Scientist: The target is an SRPBCC family protein from an unclassified Lactobacillus. Its site mixes leucines, isoleucines and proline rings with lysines and a glutamate. How can a nanobody cover the greasy parts while keeping those charges paired or wet?

Target sequence: MEQKIFTNVRLVNQNQEQVQRFLLQPQSILKWVPEIRITEQSSDQFVIERTTEAPNKREQIKIISDNDQVTYVSTQGKIAYQVEFQLSKQSGKTLIKESLYLADQAAGKLPLKLLKPIAKHAFNLNLNNLAQVLEAQS

Starting nanobody: EVQLVESGGGLVQAGESLRLSCAASGSISSFWLLGWYRQPPGKQREGVAAILSDGATGYAESVKGRFAISKANAKNTVYLQMNSLRPEDTAVYYCKVSDHRNDYWGQGTQVTVSS

Backbone model:
Amino acid sequence: MEQKIFTNVRLVNQNQEQVQRFLLQPQSILKWVPEIRITEQSSDQFVIERTTEAPNKREQIKIISDNDQVTYVSTQGKIAYQVEFQLSKQSGKTLIKESLYLADQAAGKLPLKLLKPIAKHAFNLNLNNLAQVLEAQS
Amino acid sequence: EVQLVESGGGLVQAGESLRLSCAASGSISSFWLLGWYRQPPGKQREGVAAILSDGATGYAESVKGRFAISKANAKNTVYLQMNSLRPEDTAVYYCKVSDHRNDYWGQGTQVTVSS
Repeated sequence: MEQKIFTNVRLVNQNQEQVQRFLLQPQSILKWVPEIRITEQSSDQFVIERTTEAPNKREQIKIISDNDQVTYVSTQGKIAYQVEFQLSKQSGKTLIKESLYLADQAAGKLPLKLLKPIAKHAFNLNLNNLAQVLEAQS
Repeated sequence: EVQLVESGGGLVQAGESLRLSCAASGSISSFWLLGWYRQPPGKQREGVAAILSDGATGYAESVKGRFAISKANAKNTVYLQMNSLRPEDTAVYYCKVSDHRNDYWGQGTQVTVSS
């Protein structure tokens, strides 16, 4: 069972197909998430390591695509989570709904009432980076 | 293994302030999460405040605006400034820190706020 922790929303001046293609490429994450590196990669999975103090110093991410949704499933770190990117077209732009989910086990180990606003803000900063990178593409 | 020792608790009147300290036996710069929890009489332990390694802070709604968490890496110490104390703030206060593998708890310090 997964528990939705928060949703961030961003309207991006880029077509949906380009947004989806960008999110499906493992190497793209390096362009919008700071202070990480990719140490292993296969066709639909990759391992990231964080260069700063974080709950997940090392984690494995699997990319799942279904219709207008891209999901990053993180395992093998201290906190297992999923980030769901729901995409929709809006007047020639793309609306991105970024939702964070935790397994009930992981949620129970964390002081979520204290951490939720911090995590929501941090993910929103990275979502803004994503939007800027996408809007810079031709 | 890291040991945490809380201090600064005591008996105070409503409206007064206290500052709690949590001294760690080792470096606190390796923890991604440092925080304060409390257990009111007859109730379950609840989160009060947290600070991340980058300085970001979070608070329970009941203490927001009255309590402030901070840390001093050079002193290996986490602080909780508690202002405008109320009788419902009465509890045993615990320090907790987390690295990427383990959580560490202090033994607690009593705070009692009389009306």

Colleague: Every structure and binding outcome here is computed, not measured. Numbering runs sequentially along each chain, without an antibody scheme.

Initially, the binder's Trp32 lies against target Glu53, Ala54, Pro55, Ile79 and Leu110. Binder Leu33, Tyr37, Ala50 and Leu52 cover a nonpolar target stretch formed by Pro111, Leu114, Leu115 and Ile118. Binder Asp99 and Asp103 engage target Lys78.

Scientist: What does Thr57Phe/Lys96Asp do?

Colleague: The predicted effect is negative. In CDR2, phenylalanine only grazes target Ile118, as threonine does, and CDR3 position 96 has no lasting target contact either way. Binder Asn102 gains a backbone hydrogen bond to target Lys78, so the contacts don't explain the decline.

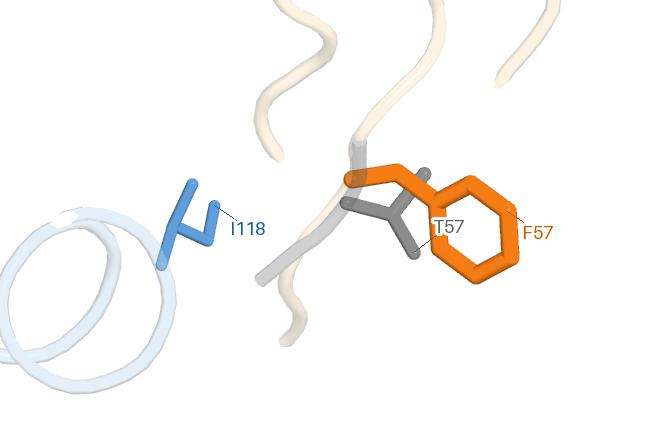
Thr57Phe is shown near target Ile118, with the old side chain gray, the new one orange and the target blue. Throughout, dashed lines are the polar contacts of just the one model drawn; some don't hold up in repeat predictions, and the text doesn't count them.

Scientist: And His100Tyr, in CDR3?

Colleague: It underperforms in silico. Either ring rests against target Lys57, but binder Trp32 loses target Ile79. The larger ring appears to add nothing useful.

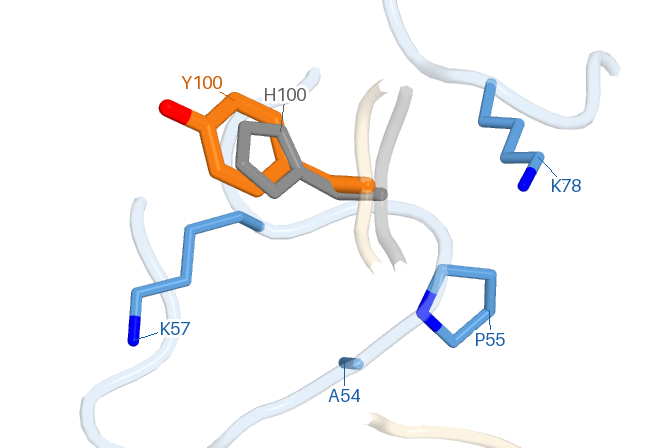
His100Tyr appears with target Ala54, Pro55, Lys57 and Lys78.

Scientist: What about Leu52Ile/Asp99Glu?

Colleague: Predicted binding is essentially unchanged, so the start remains the parent sequence. In CDR2, isoleucine still meets target Ile118, while glutamate keeps the backbone hydrogen bond to target Lys78. Both replacements conserve the chemistry. Binder Trp32 again loses target Ile79, here without evident cost.

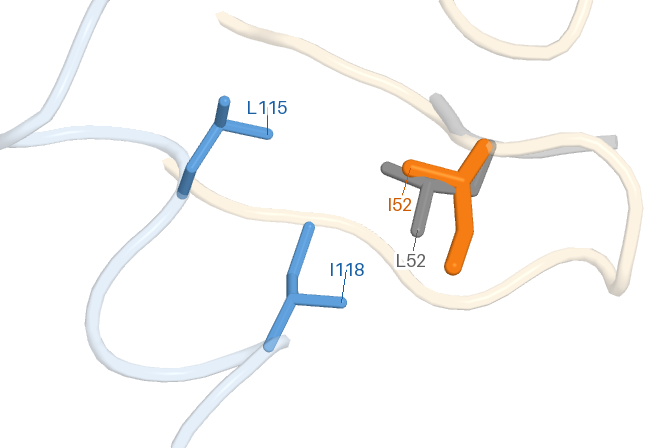
Leu52Ile is drawn beside target Leu115 and Ile118.

Scientist: How does Leu33Phe fare in CDR1?

Colleague: It is a better predicted binder and becomes the parent sequence. Both side chains contact target Pro111 and Leu115, and the broader ring may cover this nonpolar patch more fully, although binder Trp32 lets go of target Ile79.

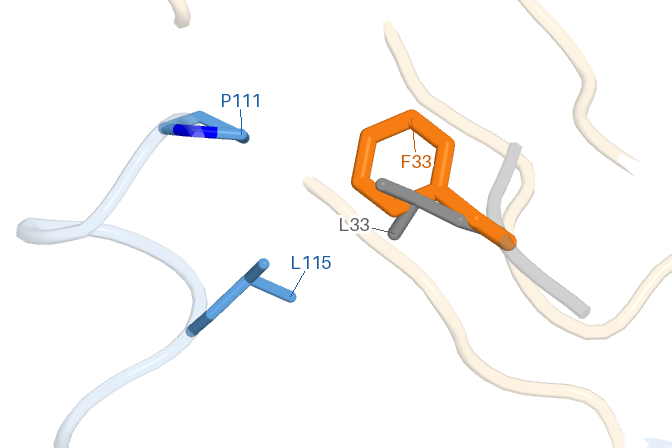
Leu33Phe is shown with target Pro111 and Leu115.

Scientist: And a different ring there, Phe33His?

Colleague: That is predicted to destabilize the complex greatly. No reliable bound arrangement emerges, so new contacts can't be read. Histidine's polar nitrogens probably suit target Pro111 and Leu115 poorly, since those side chains offer no hydrogen bonds to replace water.

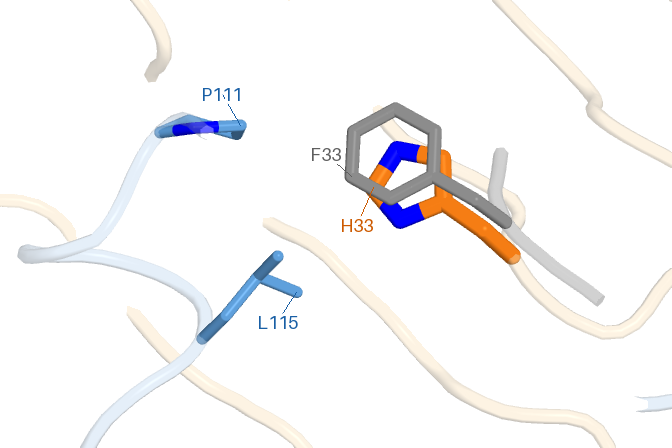
Phe33His is shown with target Pro111 and Leu115.

Scientist: What happens with Trp32Leu/Asp99Ser?

Colleague: The modelled interaction gets much weaker, and the binder's placement becomes uncertain. Leucine has less surface than tryptophan to lay over target Glu53, Ala54 and Pro55, and serine removes a negative charge near target Lys78. Either could be responsible.

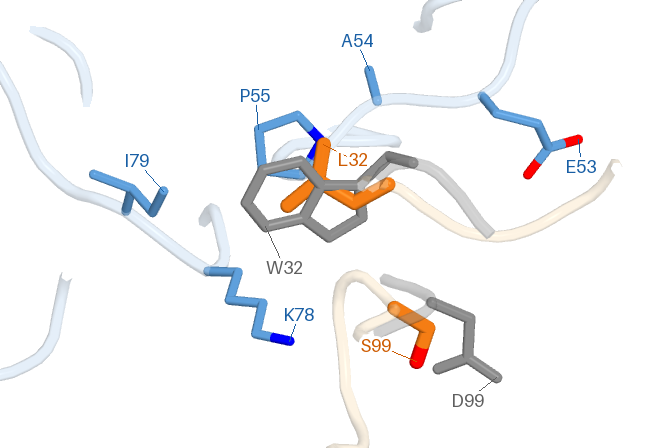
Trp32Leu/Asp99Ser is overlaid on the earlier design's pose, beside target Glu53, Ala54, Pro55, Lys78 and Ile79.

Scientist: What does Ser98Arg do in CDR3?

Colleague: Its predicted effect is strongly negative. Serine only brushes target Lys78, whereas arginine hydrogen-bonds to the backbone of target Lys109. However, binder Asp103 loses its salt bridge to Lys78, and the binder's framework Tyr37 leaves target Pro111. A long, positive side chain near these lysines may disrupt more than its new bond repays.

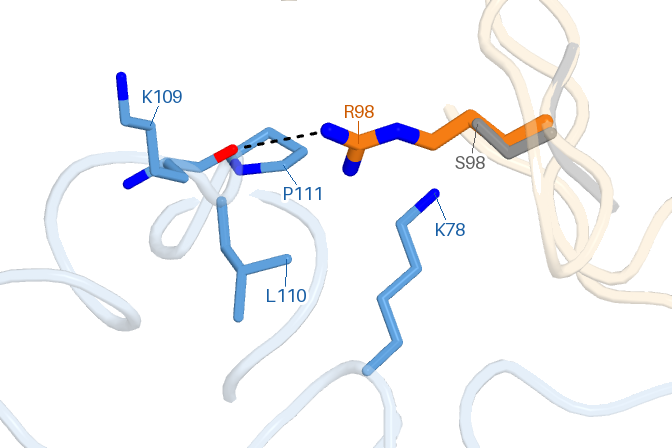
Ser98Arg appears among target Lys78, Lys109, Leu110 and Pro111.

Scientist: And Ser98Phe/Arg101Leu?

Colleague: This variant outperforms in silico, and both replacements join Phe33 in the parent sequence. The new ring settles against target Lys78 and Leu110, and binder Trp32 gains target Leu115. Position 101 only skims Lys78 before and after. Phenylalanine plausibly suits leucine and lysine's hydrocarbon stem, but removing arginine's charge could also help, so the credit can't be divided.

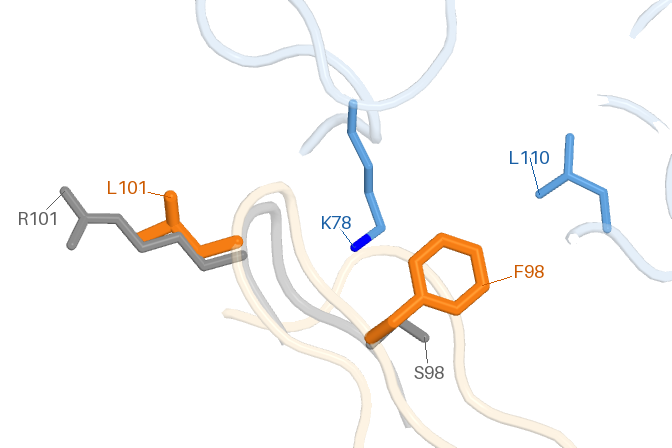
Ser98Phe/Arg101Leu is drawn with target Lys78 and Leu110.

Scientist: How about Ser30Arg/Asp99Tyr?

Colleague: It is a far poorer predicted binder, with no dependable docking. In the parent sequence, CDR1's Ser30 lightly touches target Glu53, and Asp99 makes its backbone hydrogen bond to target Lys78. Both replacements add bulk and make the binder more positive, which may be unwelcome near that lysine.

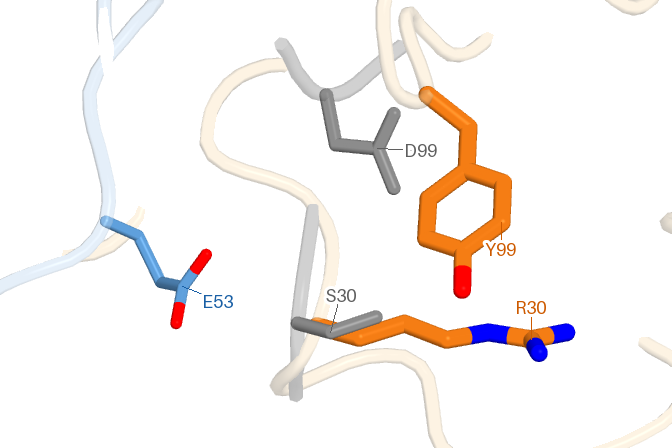
Ser30Arg/Asp99Tyr is superimposed on the earlier design's pose, with target Glu53.

Scientist: What comes of Phe33Leu/His100Gln?

Colleague: The modelled interaction gets stronger, making this the parent sequence. The restored leucine keeps target Pro111 and Leu115, while position 100 trades target Lys57 for Lys78 and the binder shifts. Its Ser30 gains a backbone hydrogen bond to Lys78, and its Asp99 now forms a salt bridge there. Binder Trp32 exchanges target Glu53, Ala54 and Leu115 for Lys78 and Ile79. Gathering around that lysine may explain the gain, though neither replacement is isolated in this background.

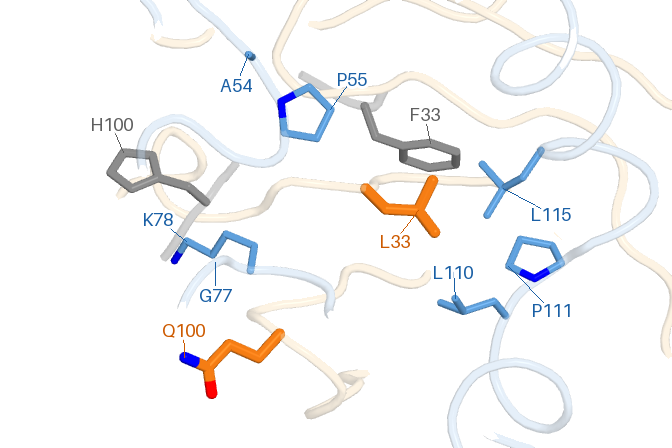
Phe33Leu/His100Gln appears with target residues including Pro55, Lys78, Pro111 and Leu115.

Scientist: And Gln100His/Asn102Asp?

Colleague: The predicted effect is about neutral, so neither is kept. Histidine contacts target Lys78 as glutamine does, and CDR3 position 102 finds no steady partner either way. Binder Leu101 picks up target Ile79 without apparent benefit. Glutamine itself therefore seems dispensable.

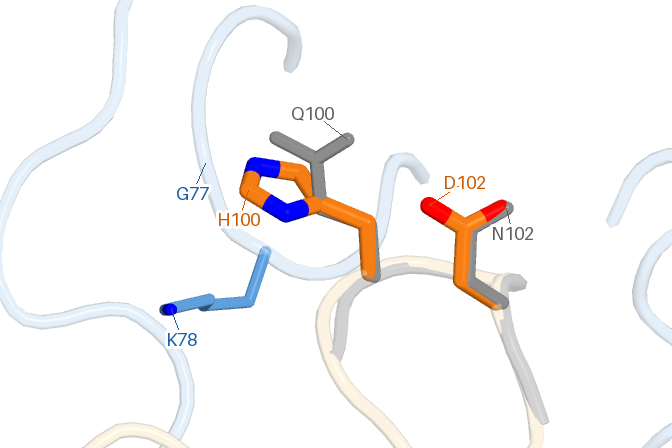
Gln100His/Asn102Asp is shown beside target Gly77 and Lys78.

Scientist: What does Leu33Val/Asp99Leu give?

Colleague: It underperforms badly in silico, leaving no trustworthy bound structure. The shorter valine may fall short of target Pro111 and Leu115, and leucine cannot replace aspartate's salt bridge to target Lys78. Their separate costs are unknown.

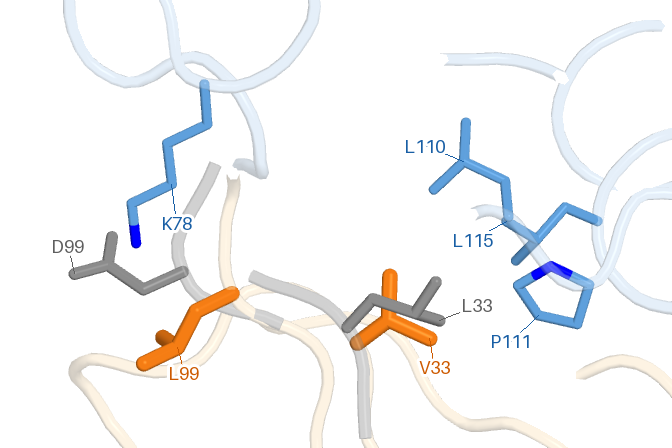
Leu33Val/Asp99Leu is drawn with target Lys78, Leu110, Pro111 and Leu115.

Scientist: How does Ser30Arg/Phe98Asp compare?

Colleague: It is predicted to destabilize the complex severely. Position 30 loses its backbone hydrogen bond to target Lys78 and merely grazes target Glu53. Position 98 gives up target Lys109, Leu110 and Pro111 for a faint touch on Lys78. The binder shifts, gaining some contacts, but its Leu52 and Asp54 leave target Pro55. Aspartate probably substitutes poorly for a nonpolar ring, though arginine may share the blame.

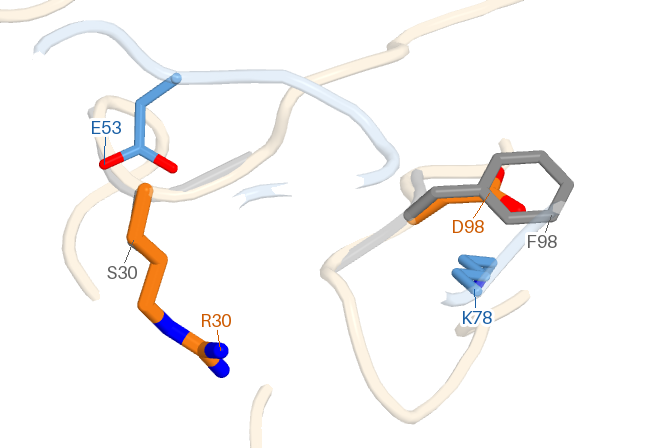
Ser30Arg/Phe98Asp appears near target Glu53 and Lys78, with the old binder laid onto the new pose.

Scientist: What about Gly58Val/Tyr59Thr, in CDR2?

Colleague: The modelled interaction becomes far weaker, with no convincing placement. Both original residues only skim target Leu114, and glycine also target Ile118, so contacts explain little. Introducing side chains that branch close to the backbone might distort CDR2.

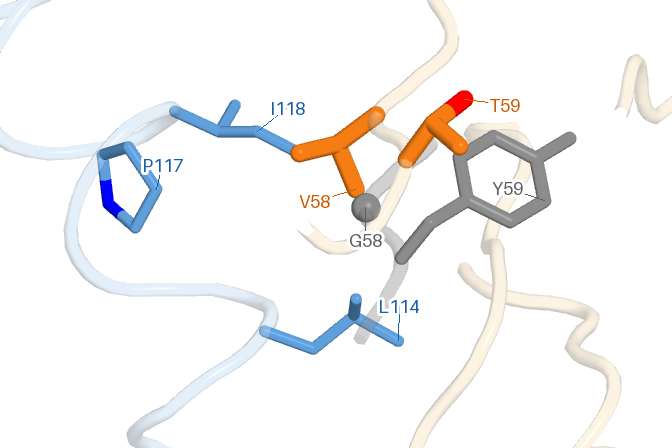
Gly58Val/Tyr59Thr is shown with target Leu114, Pro117 and Ile118.

Scientist: And Ser30Glu/Gln100Trp?

Colleague: That is a much poorer predicted binder. The new tryptophan reaches beyond target Lys78 to Pro55, Ile79 and Leu110, but position 30 loses its hydrogen bond and disengages. Binder Trp32 surrenders Lys78 and Ile79, and binder Tyr37 loses target Pro111, despite gains around target Leu115 and Ile118. The tryptophans may compete for one surface, though glutamate could also be costly.

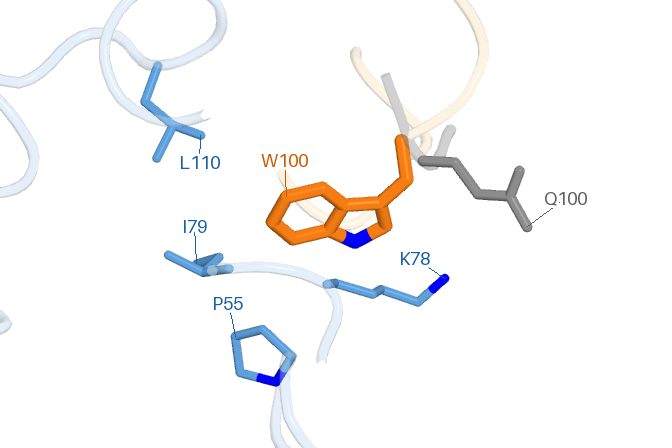
Gln100Trp appears with target Pro55, Lys78, Ile79 and Leu110, the old binder overlaid on the new pose.

Scientist: Which design comes out best overall?

Colleague: The one carrying Ser98Phe/His100Gln/Arg101Leu, with leucine restored at 33. It is a far better predicted binder than the start, and its interface is modelled with confidence.

Its sequence: EVQLVESGGGLVQAGESLRLSCAASGSISSFWLLGWYRQPPGKQREGVAAILSDGATGYAESVKGRFAISKANAKNTVYLQMNSLRPEDTAVYYCKVFDQLNDYWGQGTQVTVSS

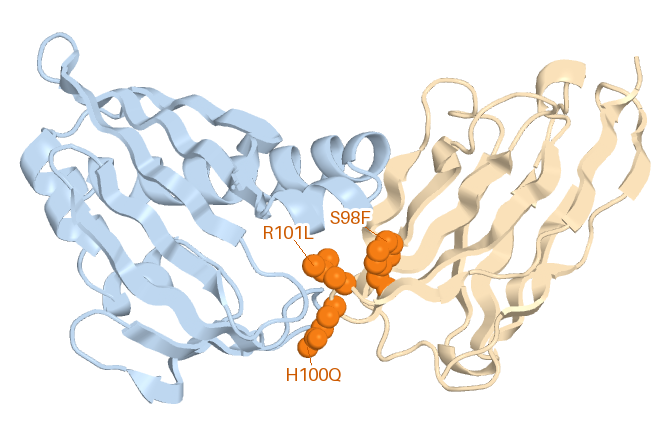
The whole final complex shows the target in pale blue and the binder in pale orange, with side chains that differ from the start as orange spheres.

Scientist: So what does this target want from a binder?

Colleague: The predictions favor broad nonpolar coverage. Binder Trp32 spans target Pro55, Lys78, Ile79 and Leu110, and binder Phe98 covers target Lys109, Leu110 and Pro111. Binder Leu101 meets target Gln105, Ala106 and Leu110, adding a backbone hydrogen bond to Lys109. Leucine or phenylalanine at binder position 33 suits target Pro111 and Leu115, with the binder's Tyr37, Ala50 and Leu52 extending that cover.

They also favor surrounding target Lys78 with a small serine at binder position 30, an acidic side chain at 99, and glutamine or histidine at 100. They disfavor histidine at 33 and arginine at 98, and tyrosine at 100 in the starting design. With less certainty, because the replacements come in pairs, they argue against shrinking the binder's Trp32 or Leu33, removing the acid at 99, placing long charged residues at 30, aspartate at 98 or tryptophan at 100, and altering its Gly58 and Tyr59.